Engineer: Which part of the target does this nanobody cover? The target is a helix-turn-helix protein.

Target: MLKNNIELDVKTKCIEAGITQAKLAKEISTSAPYVNRVIRSKETIVNNTLVKMMEALGYDIELRYVKREEE

Starting nanobody: EVQLQASGGGFVQPGGSLRLSCAASGSISSLDIVGWFRQAPGKEREFVSAIEIGDGGTSYYADSVKGRFTISRDNSKNTVYLQMNSLRAEDTATYYCAPIDLGFVSGGEDYWGQGTQVTVSS

Co-folded model of the target and the binder:
């Protein structure tokens, strides 16, 4: 299975950074409703077939978010 | 609008325990997820833990606190708790509790409230 709650991950990272849903949407040139739809898993972010293949091989999936280096 | 107030901080030696409380000004069941965050002087805010308020709700933890901290709730008292065990010097911070969805949508200065200070020092 996917171990993450991706919706929670995005929300908590925004809160840590002091960035609202609207500002995040603006920075990636989209809308706040679209951001909301994406993170609520209505659009599959991690492919379910990939999850099933890894489960059959004896693995779960965990996403790790790594802070980007300054250039 | 439901407001949350953190309390229960204090001074504790390394290895000690504290229990923080997050009391709501109204019904906590109007919230989906309540979270704990912390901020040490000169550092950025850091997610600590979150709990889903509905029945059978899931608890979430940052890697740095897994196995040491436990989040819980008592909906009848409109309160979320953070039990902190095996405290370390790096846990020293001001701790805040806040509604996750509201912080994601609007944020703002009043979102964070006063917080409660936790100091872990020998």
């Amino acid at each position: 299975m996917l171990k993450n709650n991706i919706e929670l991950d995005v929300k908590t990272k925004c809160i840590e950074a002091g960035i609202t849903q609207a500002k995040l949407a603006k920075e990636i040139s989209t809308s706040a409703p679209y951001v909301n739809r994406v993170i609520r898993s209505k659009e599959t972010i991690v492919n379910n077939t990939l999850v099933k293949m890894m489960e059959a091989l004896g693995y779960d999936i965990e996403l790790r978010y790594v802070k980007r280096e300054e250039e | 609008e439901v407001q949350l107030q953190a309390s229960g901080g204090g001074f504790v030696q390394p290895g000690g325990s504290l229990r923080l409380s997050c009391a709501a000004s109204g019904s906590i069941s109007s919230l989906d997820i309540v979270g704990w965050f912390r901020q040490a002087p000169g550092k950025e805010r850091e997610f600590v833990s979150a709990i889903e308020i509905g029945d059978g709700g899931t608890s979430y933890y940052a890697d740095s606190v897994k196995g040491r901290f436990t989040i819980s709730r008592d909906n009848s008292k409109n309160t979320v708790y953070l039990q902190m065990n095996s405290l370390r010097a790096e846990d020293t911070a001001t701790y805040y509790c806040a509604p996750i969805d509201l912080g994601f949508v609007s944020g703002g200065e009043d979102y964070w409230g006063q917080g409660t200070q936790v100091t872990v020092s020998s």

Analyst: Mainly one helix face, carrying target L8, K11, T12, I15 and E16. Binder I33, F37, F47, Y60 and I100 lie against it, D101 forms a salt bridge with K11, and F104 reaches toward target Q21 and I39. Numbering is sequential along each chain, not an antibody scheme. All structures and outcomes here are predicted, not measured.

Engineer: What do the CDR3 substitutions D101E, F104K and V105Y do together?

Analyst: The variant ranks worse. The salt bridge to target K11 and the packing of F104 disappear, leaving E101 and K104 with backbone hydrogen bonds to K11. The binder shifts, and Y105 meets target A32 and N36. Losing the ring and the charge pair may both hurt, but their effects can't be separated.

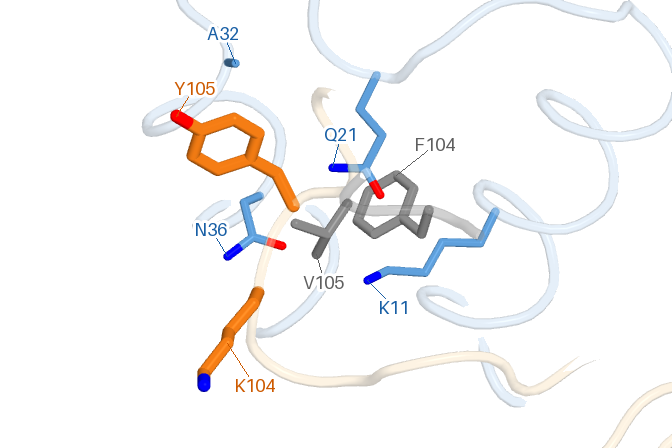
F104K and V105Y near target K11, Q21, A32 and N36, with the old binder laid onto the new pose; old side chains are gray, new ones orange and target residues blue. Dashes in these pictures mark polar contacts in a single prediction; the description keeps to bonds found in a majority of the models.

Engineer: And F104G alone?

Analyst: Computed binding drops sharply. F104 sits against target K11, C14, Q21 and I39, and its backbone hydrogen-bonds to that of Q21. With glycine, no reliable bound arrangement emerges, suggesting that the ring anchors the loop.

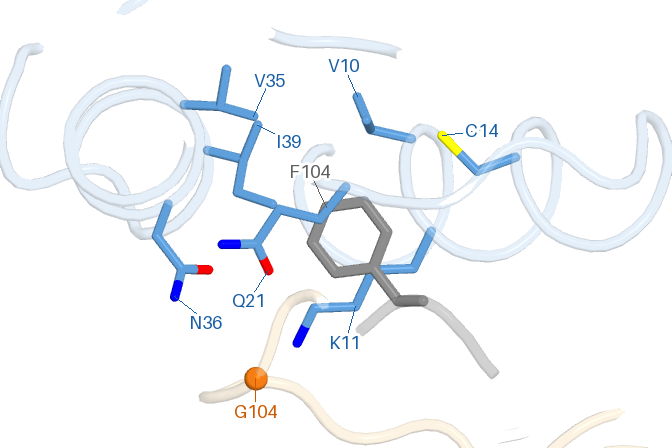
F104G laid onto the earlier pose, near target K11, C14, Q21 and I39.

Engineer: How about Y111N, also in CDR3?

Analyst: The predicted effect is negative. Y111 only grazes target I15, and asparagine makes no lasting contact. Yet the binder moves, D101 loses its salt bridge, and F104 leaves target K11 and C14. The tyrosine may support the loop's shape.

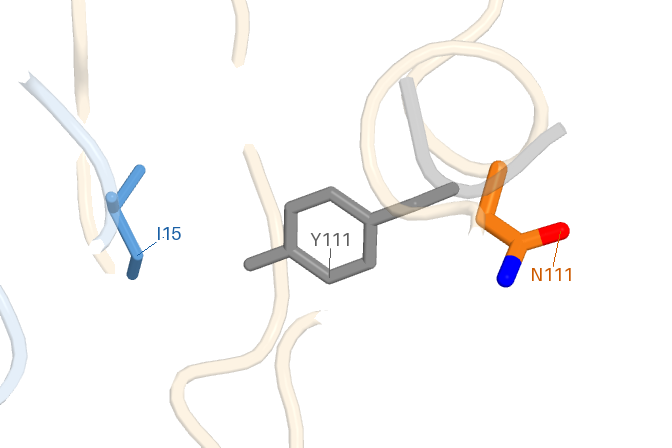
Y111N beside target I15.

Engineer: What happens with I33V in CDR1?

Analyst: It ranks far worse. I33 rests on target L8, and with valine the binder has no dependable placement. Valine is just one carbon smaller, so this hydrophobic contact may need isoleucine's full reach.

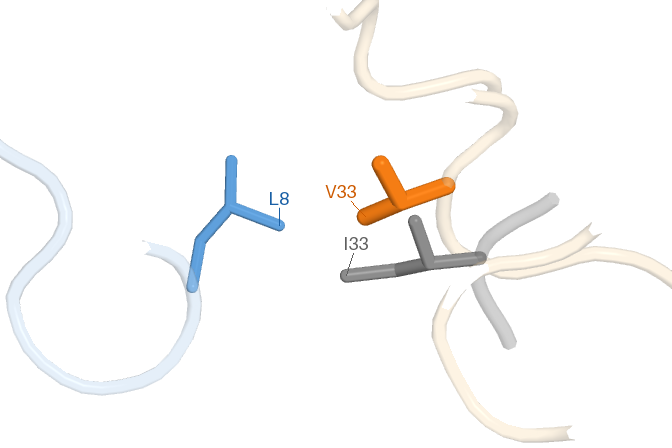
I33V beside target L8.

Engineer: What about A50V in CDR2, with V105Y and S106N in CDR3?

Analyst: Computed binding goes down steeply. A50 lies against target L8, while V105 and S106 skim target T20. The variant's position is too uncertain to read contacts from. Valine might crowd L8, but nothing isolates it.

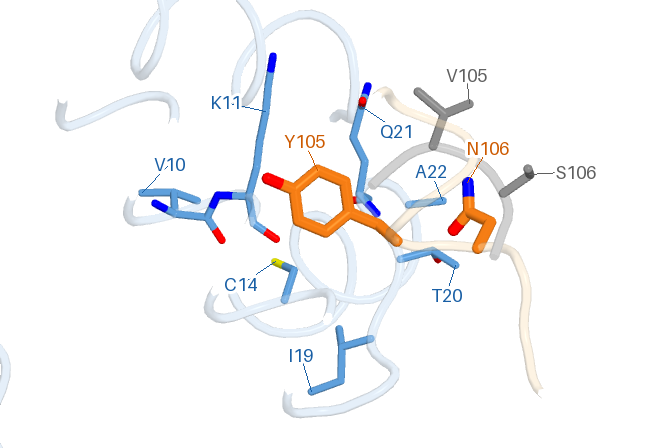
V105Y and S106N laid onto the earlier pose, near target T20 and Q21.

Engineer: And E52S in CDR2, with G103Y and V105Y?

Analyst: The ranking is about level, so the starting sequence remains the working design. Faint contacts become firmer: S52 hydrogen-bonds to target N5, Y103 meets I15, and Y105 lies against Q21 and hydrogen-bonds to N36. The binder shifts and its D32 pairs with target K11 and R40, but framework F37, E44 and F47 lose contacts. Gains and losses seem to cancel.

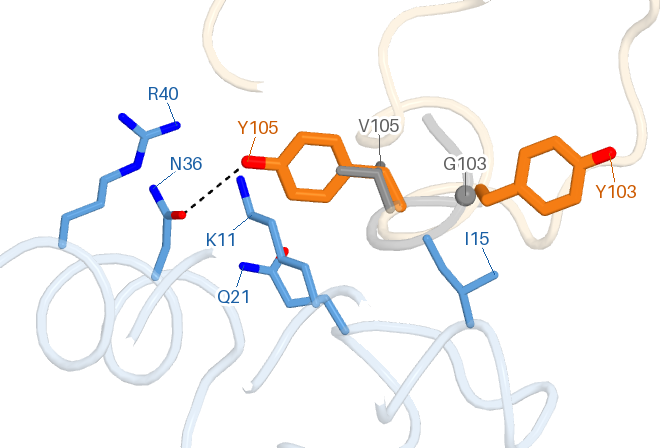
V105Y and G103Y near target I15, Q21 and N36.

Engineer: Suppose G103Y comes with I100L and Y111W?

Analyst: That combination ranks worse. Y103 again reaches target I15, but L100 keeps only I15, where isoleucine also touches K11. W111 finds no stable contact. Leucine's different branching may fit less well, though any of these substitutions could contribute.

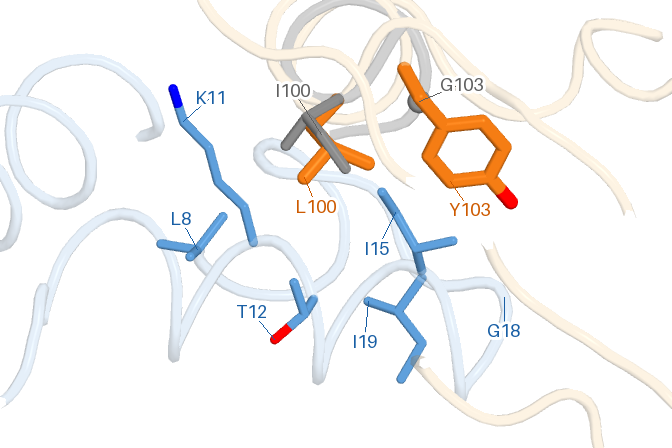
I100L and G103Y near target K11 and I15.

Engineer: What does F104W do?

Analyst: Computed binding is essentially unchanged. Tryptophan keeps the phenylalanine's contacts, extends to target V10, L24 and V35, and hydrogen-bonds to N36. The pocket evidently accepts a larger ring, but the added contacts bring no predicted gain, and the working design keeps F104.

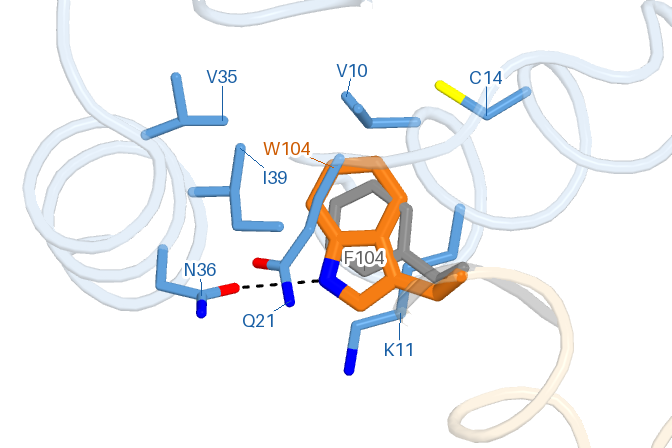
F104W among target V10, K11, C14, Q21, V35, N36 and I39.

Engineer: And F104Y?

Analyst: The predicted effect is strongly negative. No trustworthy complex replaces the one with F104 in its pocket. Since tryptophan fits, bulk alone is an unlikely cause. The hydroxyl at the ring's tip may end up buried without a partner.

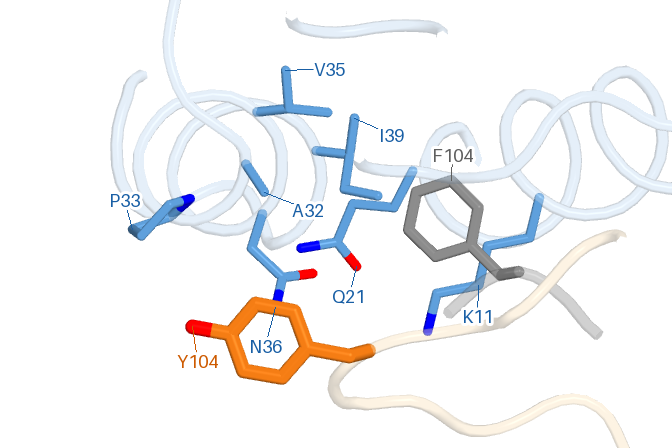
F104Y laid onto the earlier pose, near target K11, Q21, V35, N36 and I39.

Engineer: Further along CDR3, what about G107V?

Analyst: This variant ranks much worse. G107 hardly touches target T20, yet valine leaves the binding position unresolved. Contacts don't explain that; perhaps the loop needs a backbone shape that glycine adopts easily.

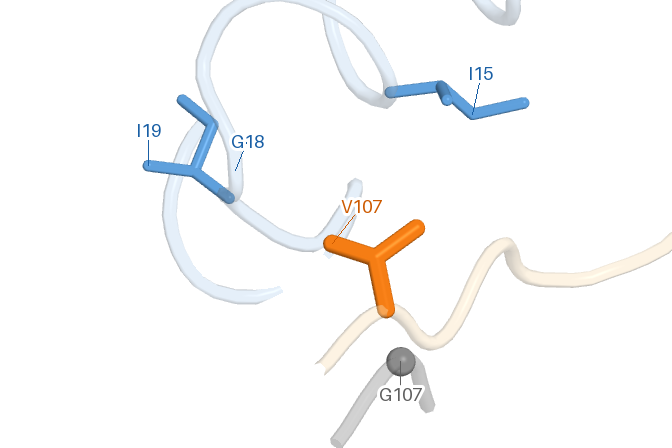
G107V near target I15, G18 and I19.

Engineer: How does G103A fare?

Analyst: Computed binding goes up, and this becomes the working design. Glycine only brushes target I15, whereas alanine's methyl group sits against it. Framework R45 also gains a hydrogen bond to the I15 backbone. The methyl plausibly fills a small hydrophobic gap, and it may steady the loop.

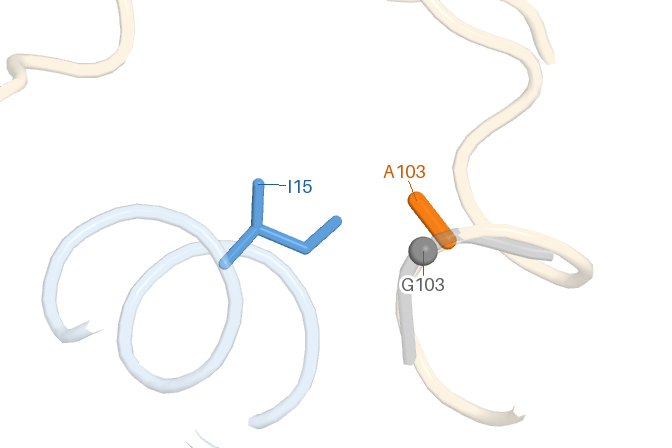
G103A beside target I15.

Engineer: On that design, what do A50P, A103N and F104L give?

Analyst: A large negative predicted effect, with no convincing placement. The substitutions remove the methyl on target I15 and the ring in the pocket, and put proline near target L8. Each could be disruptive, so none can be singled out.

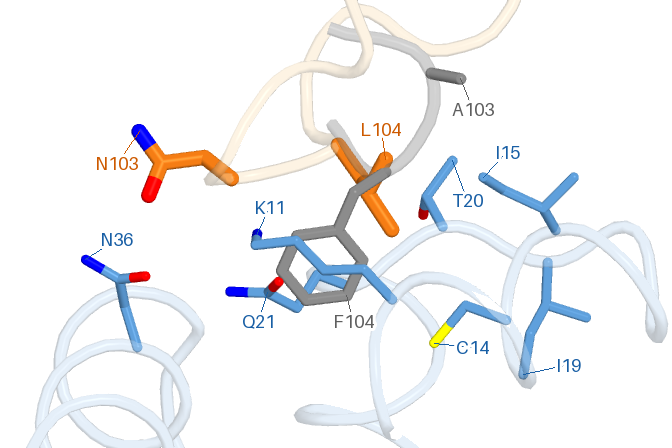
F104L and A103N near target K11, C14, I15 and Q21.

Engineer: What about F104M by itself?

Analyst: It ranks far below the working design. Methionine touches target K11, C14, I15 and Q21, but loses I39 and the backbone hydrogen bond with Q21. Binder F37 also leaves target E16. A flexible hydrophobic chain seems a poor stand-in for a flat, rigid ring.

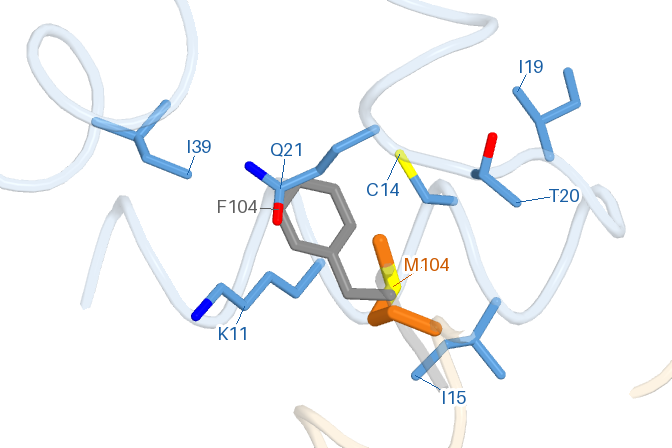
F104M among target K11, C14, I15, Q21 and I39.

Engineer: And I100V, D101Q and F104Y together?

Analyst: Computed binding falls a long way, and the complex is poorly defined. Valine shortens a side chain that touches target L8, K11 and I15, and glutamine removes the charge facing K11. F104Y alone is already very damaging in the starting design, so this says little about the others.

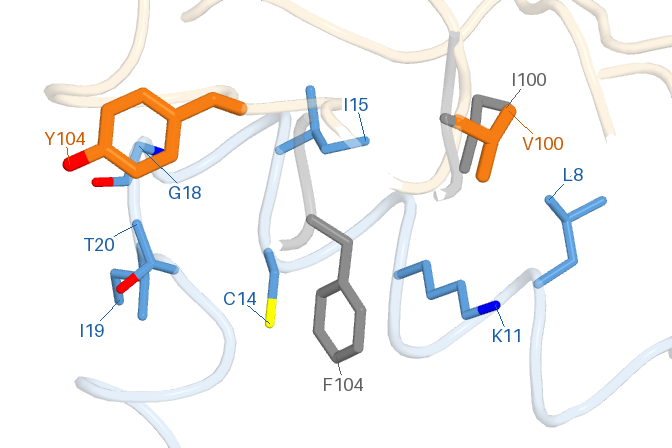
F104Y and I100V laid onto the earlier pose, near target L8, K11, C14 and I15.

Engineer: What does A50D do?

Analyst: The predicted effect is heavily negative. In the working design A50 just grazes target L8, and with aspartate no credible pose is found. A larger, charged group is probably hard to bury beside that leucine.

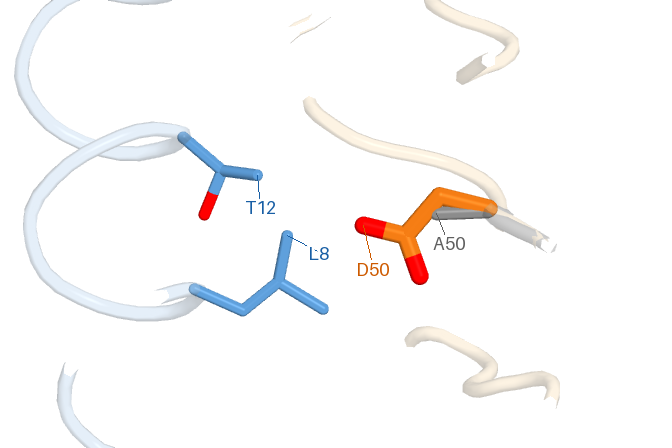
A50D laid onto the earlier pose, near target L8 and T12.

Engineer: How about E52T and T58V in CDR2, with S106Y?

Analyst: The variant ranks better and becomes the working design. E52 scarcely touches target N5, and T58 has no regular contact, whereas T52 and V58 both lie against target N5 and L8. Y106 has no consistent partner. The binder shifts: F37 leaves the helix, and D32 forms salt bridges with target K11 and R40, though it also nears the like-charged E7. Better hydrophobic cover of L8 is a plausible cause, but no substitution is tested alone.

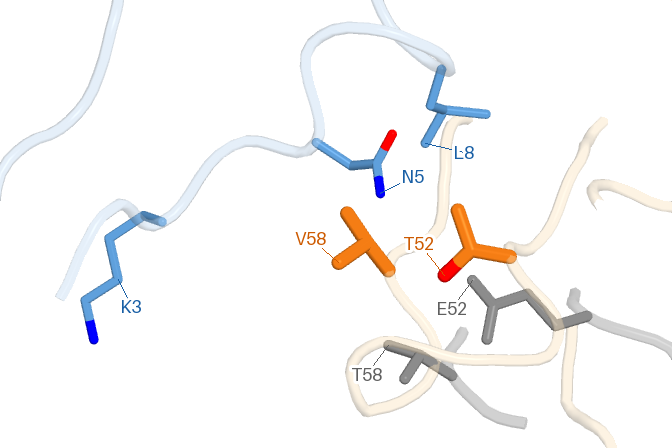
E52T and T58V near target K3, N5 and L8.

Engineer: Which design is best overall?

Analyst: That one, which carries G103A, E52T, T58V and S106Y. It ranks better than the start, with moderate confidence in its predicted interface.

Final nanobody: EVQLQASGGGFVQPGGSLRLSCAASGSISSLDIVGWFRQAPGKEREFVSAITIGDGGVSYYADSVKGRFTISRDNSKNTVYLQMNSLRAEDTATYYCAPIDLAFVYGGEDYWGQGTQVTVSS

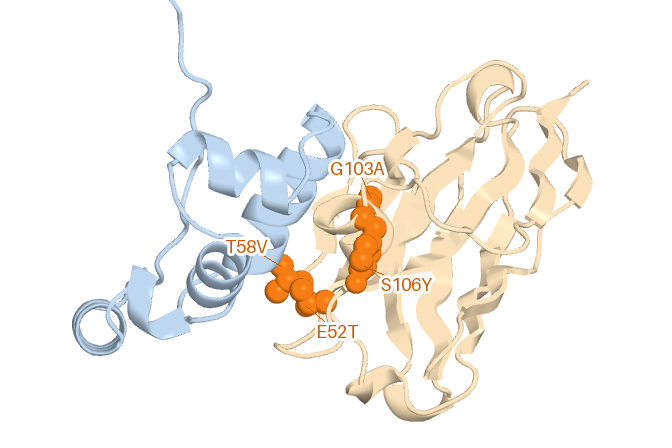
The final complex, target pale blue and binder pale orange, with side chains that differ from the start as orange spheres.

Engineer: So what does this target want from a binder?

Analyst: The predictions favor close hydrophobic cover of its helix. Target L8 takes binder I33, T52, V58 and Y60, and target I15 takes F47, I100 and a small alanine at 103. The pocket between target K11, C14, Q21 and I39 prefers phenylalanine or tryptophan at binder 104, with the backbone hydrogen bond to Q21 intact. Acidic binder residues complement the surrounding charges: D101 pairs with K11, D32 with K11 and R40, and D55 with K42.

The predictions argue against glycine, methionine or tyrosine at binder 104, shortening I33, and aspartate at 50. They also favor keeping G107 and Y111, which touch the target little but may shape CDR3.